The site on HupG poses a mixed chemical problem: its largely helical surface puts aliphatic and aromatic side chains right beside carboxylates, so a binder has to cover nonpolar patches while accommodating charge. The binder here is a nanobody, and all its structures and binding effects are computed, not measured.

Target sequence: MHDFHMPDTAPPSGKTHPLVARLTTEFGWPRLENAHDLREFTTRPGAHCLFVPGDAARNLETPDAAVVLPELRQAFQNAFDCAVVGDGIETELRETTRVLKTPSFLFFRDGDFLGGIEKIRDWDDYIARTSHILAAKG

Starting nanobody: QLQLVESGGGLVQAGGSMRLSCAASGFKRVSDMGWHRQAPGKQRELVAKIVGEFTFYDDSVKGRFTISRDNTKNTVYLQMNSLKVEDTAVYYCAAKTYRGGEVEDYWGQGTQVTVSS

Numbering is sequential along each chain, not an antibody scheme. Every mutation is made in the nanobody, on the best design so far, called the baseline.

## Variant 1: S31R

S31R leaves predicted affinity about the same. In CDR1, serine hydrogen-bonds to target D124 and rests against I127. Arginine loses that bond but touches both I127 and A128, apparently an even trade. The baseline keeps serine.

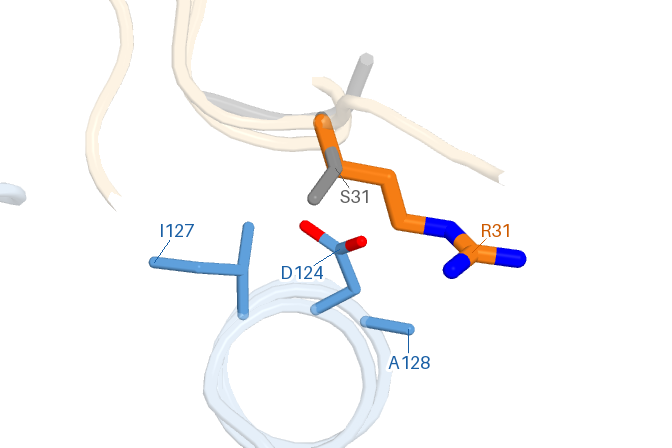
S31R beside target D124, I127 and A128, with the old side chain gray, the new one orange and target residues blue. Throughout, dashed lines are the polar contacts of just the one model drawn; some don't hold up in repeat predictions, and the text doesn't count them.

## Variant 2: R29G

R29G is predicted to strengthen binding. The CDR1 arginine lies against target D124, whereas glycine makes a backbone hydrogen bond to it, and binder K28 gains a salt bridge with target D122. Glycine's flexibility may help the loop settle against this acidic patch. This becomes the baseline.

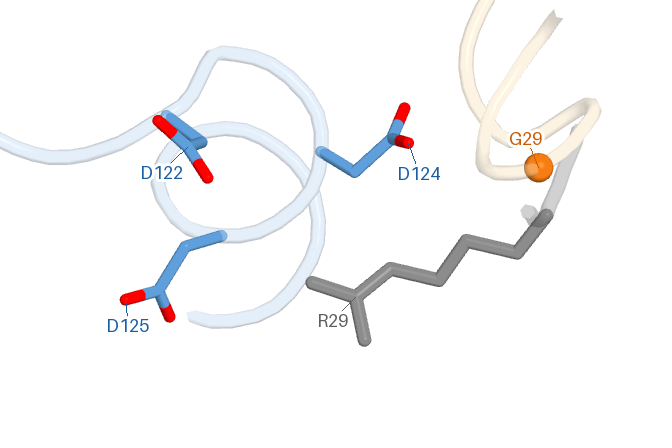
R29G near target D122, D124 and D125.

## Variant 3: E53T/V103N

With E53T/V103N, predicted affinity decreases sharply. In CDR2, threonine keeps the backbone hydrogen bond to target S131 and adds one through its side chain. In CDR3, asparagine only grazes target E71, where valine packs, and binder D32 also loses contact with target I127. Poorer packing may outweigh the new bond, though neither mutation is tested alone. Both are dropped.

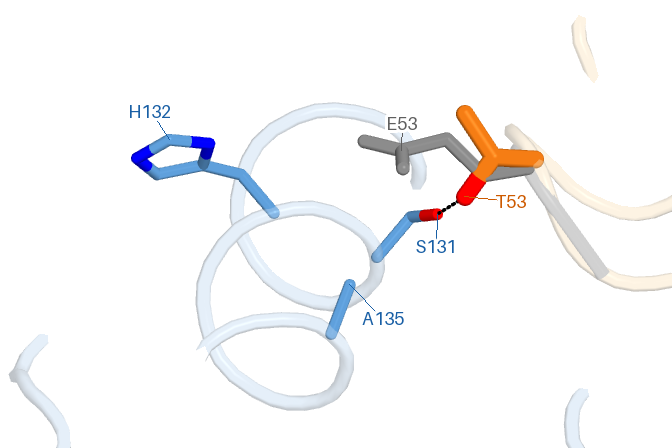
E53T near target S131, H132 and A135.

## Variant 4: F56L

The F56L variant is expected to be a weaker binder. This CDR2 phenylalanine spans target F76 and Q77, while leucine reaches only Q77. Binder E53 gains packing against target S131, but that seems not to repay the lost aromatic contact, so phenylalanine stays.

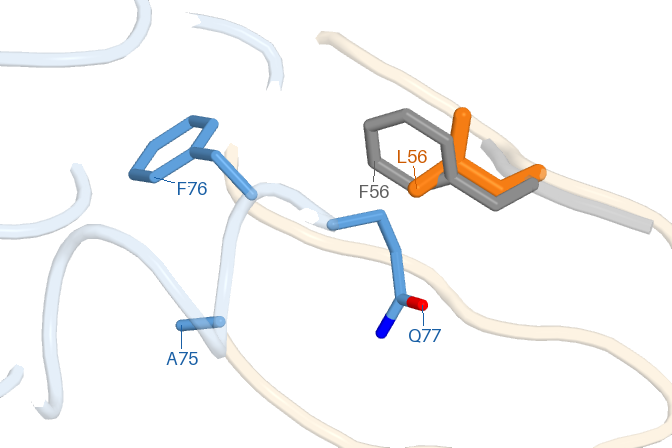
F56L beside target A75, F76 and Q77.

## Variant 5: F56E

The predicted effect of F56E is strongly negative, and it is discarded. The complex cannot be modelled with confidence, so glutamate's contacts are unknown. A plausible reading is that a carboxylate, costly to desolvate, is a poor substitute for a ring against target F76.

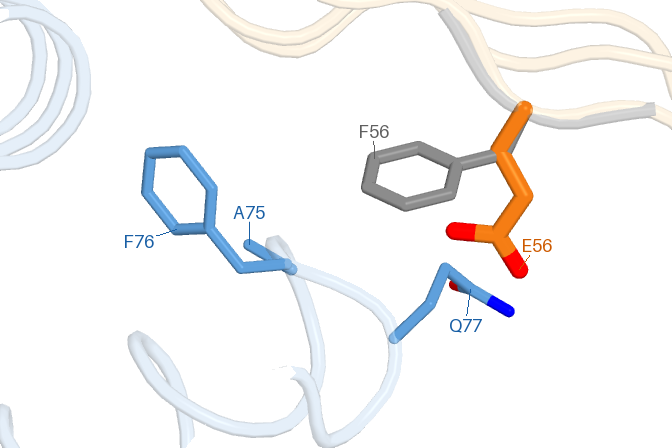
F56E laid onto the earlier design's pose, with target A75, F76 and Q77.

## Variant 6: V51W/F54L

V51W/F54L is predicted to weaken binding greatly. In the baseline's CDR2, V51 nestles among target A75, F76 and I127, and binder F54 covers target F76, S131, L134 and A135. The variant has no reliable pose. Tryptophan may be too large for valine's space, but the leucine could contribute too, and neither is kept.

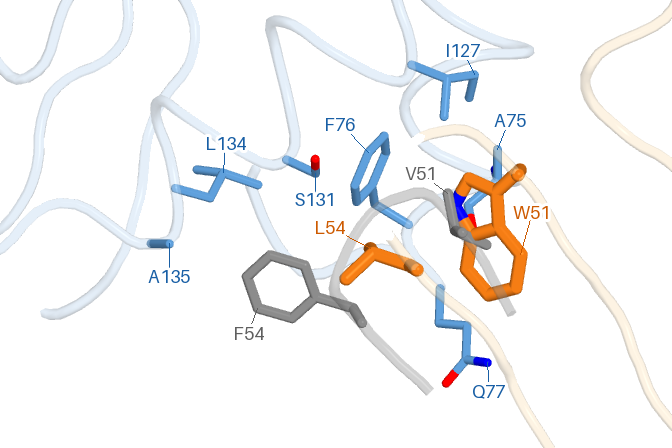
V51W/F54L with target A75, F76, Q77, I127, S131, L134 and A135.

## Variant 7: D32W/K49Q

D32W/K49Q is far inferior by the score and is set aside. In the baseline, CDR1's D32 hydrogen-bonds to target W123 and contacts I127, while CDR2's K49 bonds to target Q77 and the A75 backbone. No dependable binding mode emerges, so crowding by tryptophan and loss of lysine's bonds are only possible explanations.

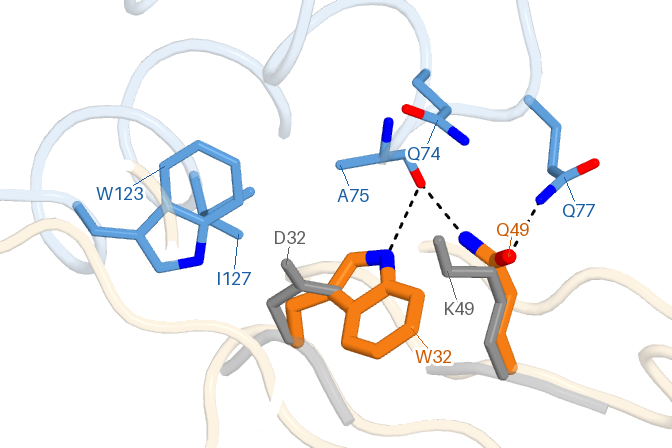
D32W/K49Q with target Q74, A75, Q77, W123 and I127.

## Variant 8: F54L/V103L

Predicted affinity decreases with F54L/V103L. Binder L54 retains target F76 and L134 but gives up S131 and A135. Binder L103 adds target W123 to its E71 contact, and binder E53 gains a hydrogen bond and packing with target H132. The reduced coverage at position 54 is the likelier cost, although the pair does not prove it. The baseline stands.

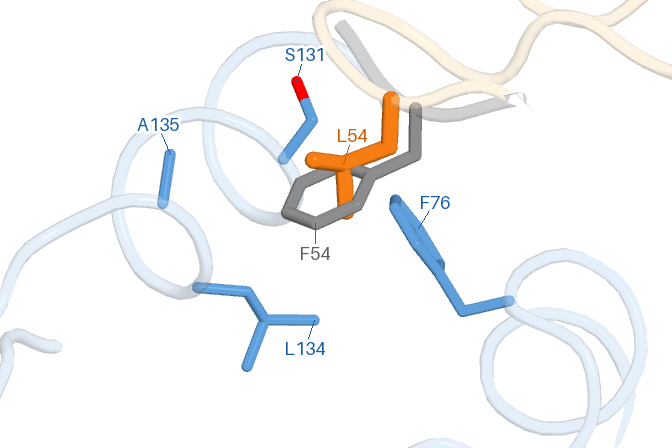
F54L beside target F76, S131, L134 and A135.

## Variant 9: T97F

T97F has a negative predicted effect. This CDR3 threonine only brushes target W123, and phenylalanine finds no consistent partner on the target. The contacts do not explain the decline, and threonine stays.

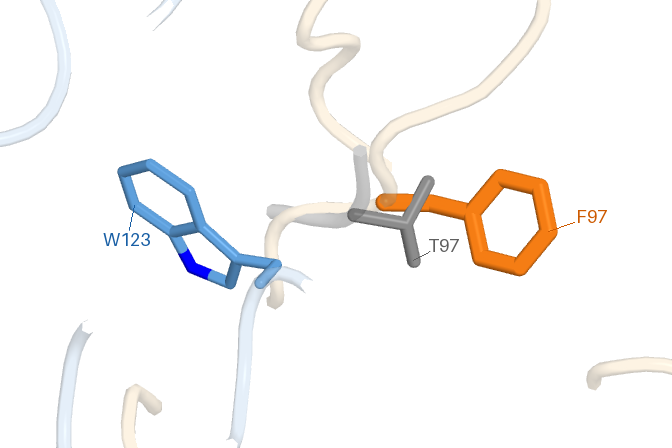
T97F near target W123.

## Variant 10: V103F

Predicted affinity increases with V103F. Valine touches only target E71, whereas phenylalanine spreads over V67, V68, E71 and W123. Binder Y98 also leaves target W123, gaining contact with V67 and a hydrogen bond to D64. The ring appears to fill a largely nonpolar patch beyond valine's reach, and it joins the baseline.

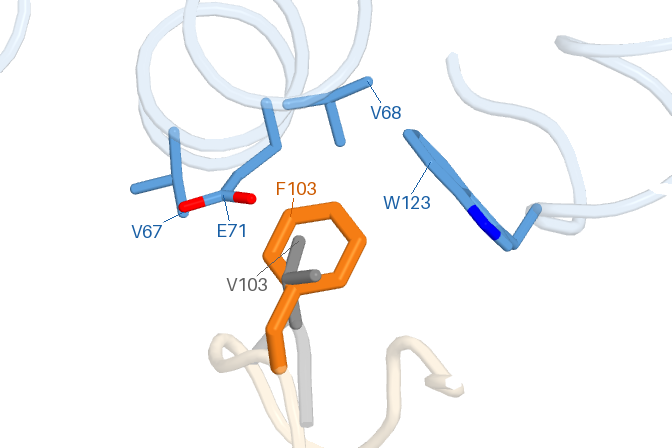
V103F among target V67, V68, E71 and W123.

## Variant 11: G29Y/F103A

G29Y/F103A is expected to give a much weaker binder. Tyrosine, like glycine in the current baseline, hardly meets target D124, while alanine loses all the ring's steady contacts. Binder Y98 returns to target W123, but binder K28 loses its salt bridge, and binder D32 loses its bond to target W123 and contact with I127. Removing the ring probably matters, though a disturbed CDR1 may share the blame. Neither mutation is retained.

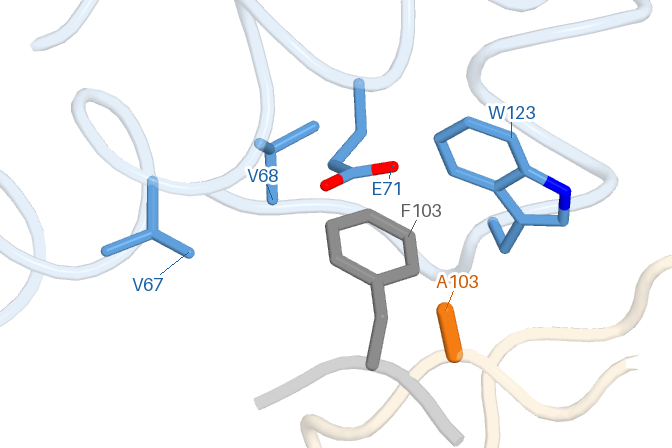
F103A among target V67, V68, E71 and W123.

## Variant 12: E102R

E102R makes no appreciable difference to predicted binding and is not adopted. Neither side chain at this CDR3 position engages the target steadily, which may be why even a charge reversal is tolerated.

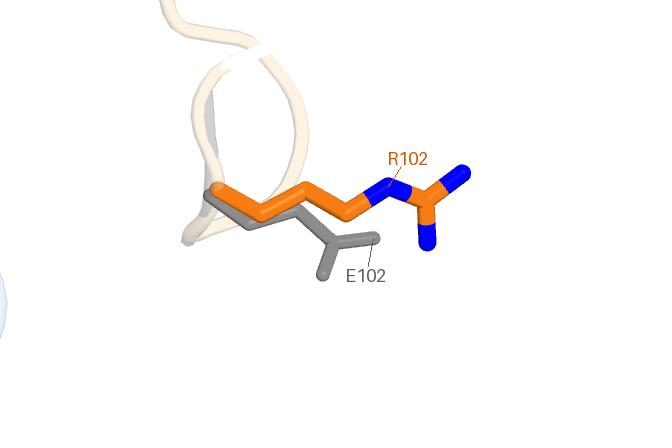
E102R, with no target residue close enough to draw.

## Variant 13: F54M

F54M is predicted to weaken binding substantially. Like leucine earlier, methionine holds target F76 and L134 but loses S131 and A135. This single mutation suggests that hydrophobicity alone is insufficient and that a broad, rigid ring suits this helix face. Phenylalanine remains.

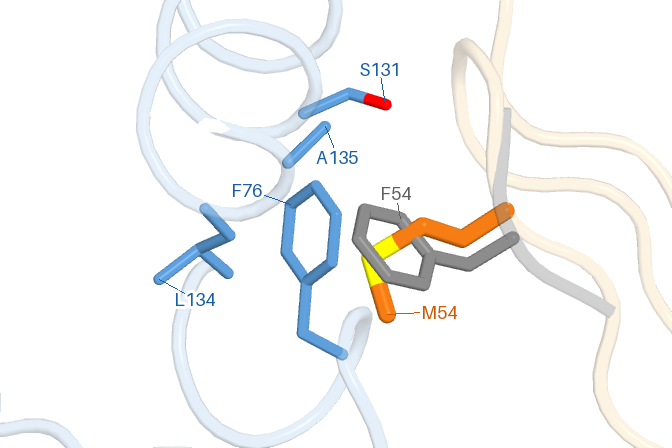
F54M beside target F76, S131, L134 and A135.

## Variant 14: K28R

Predicted affinity is essentially unchanged by K28R. Both residues form a salt bridge from CDR1 to target D122, so either cation seems to serve. The baseline keeps lysine.

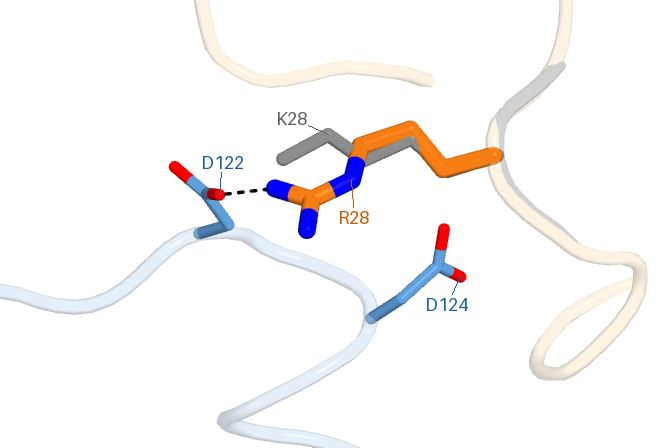
K28R near target D122 and D124.

## Variant 15: D32V/Y98R

D32V/Y98R is superior by the score. Valine gives up aspartate's hydrogen bond but still sits against target W123 and I127. In CDR3, arginine trades tyrosine's hydrogen bond to target D64 for a salt bridge, and contacts W123 instead of V67 and V68.

Elsewhere, binder S31 and K96 gain backbone hydrogen bonds to target D124 and W123 respectively, while binder K28 loses its salt bridge and binder F54 parts from target F76. Both mutations plausibly match their surroundings better, but the credit cannot be divided. They enter the baseline together.

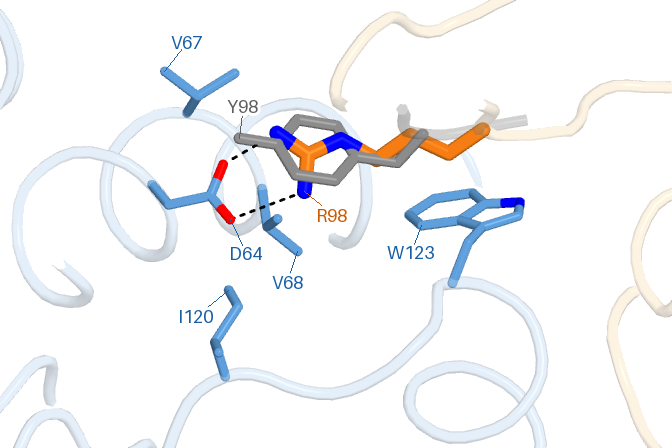
Y98R with target D64, V67, V68, I120 and W123.

## Variant 16: E102R/F103V

E102R/F103V brings a large decrease in predicted affinity. Position 102 still has no steady contact, and valine keeps target E71 and W123 but loses V68. Since E102R alone is neutral on the previous baseline, losing the ring is the likely cause. Both are rejected.

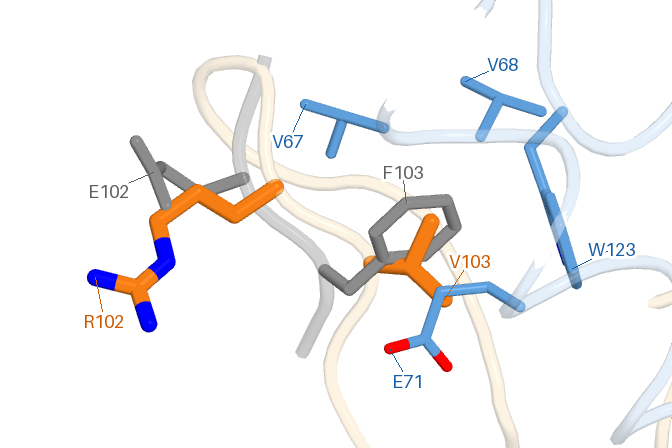
E102R/F103V with target V67, V68, E71 and W123.

## The resulting design

The best design is variant 15, which carries R29G/D32V/Y98R/V103F. It has a confidently modelled interface and is expected to be a much stronger binder than the starting nanobody.

Final sequence: QLQLVESGGGLVQAGGSMRLSCAASGFKGVSVMGWHRQAPGKQRELVAKIVGEFTFYDDSVKGRFTISRDNTKNTVYLQMNSLKVEDTAVYYCAAKTRRGGEFEDYWGQGTQVTVSS

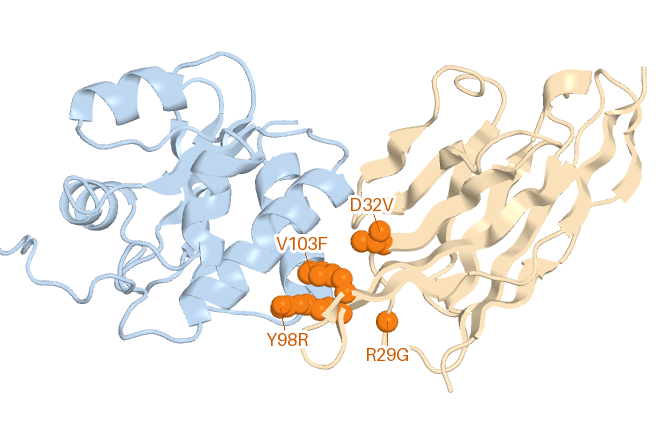
The final complex, with the target pale blue, the binder pale orange and side chains that differ from the start as orange spheres.

The predictions favor phenylalanine at three binder positions: 54 against target S131, L134 and A135; 56 against F76 and Q77; and 103 against V68, E71 and W123. Compact valines at binder 32 and 51 cover the area around target I127, and glycine is preferred to arginine at binder 29.

Polar contacts complete the modelled interface. Binder R98 and K96 pair with target D64 and E71, while binder S31, K49 and the E53 backbone hydrogen-bond to target D124, Q77 and S131 respectively, although most of these are not tested individually.

The predictions argue against replacing the three rings with aliphatic or polar side chains, and against phenylalanine at binder 97. Tryptophan at binder 32 or 51 also looks risky, on evidence from paired mutations only. Added positive charge seems useful where it meets a target carboxylate, as at binder 98, and brings no predicted gain at 31 or 102.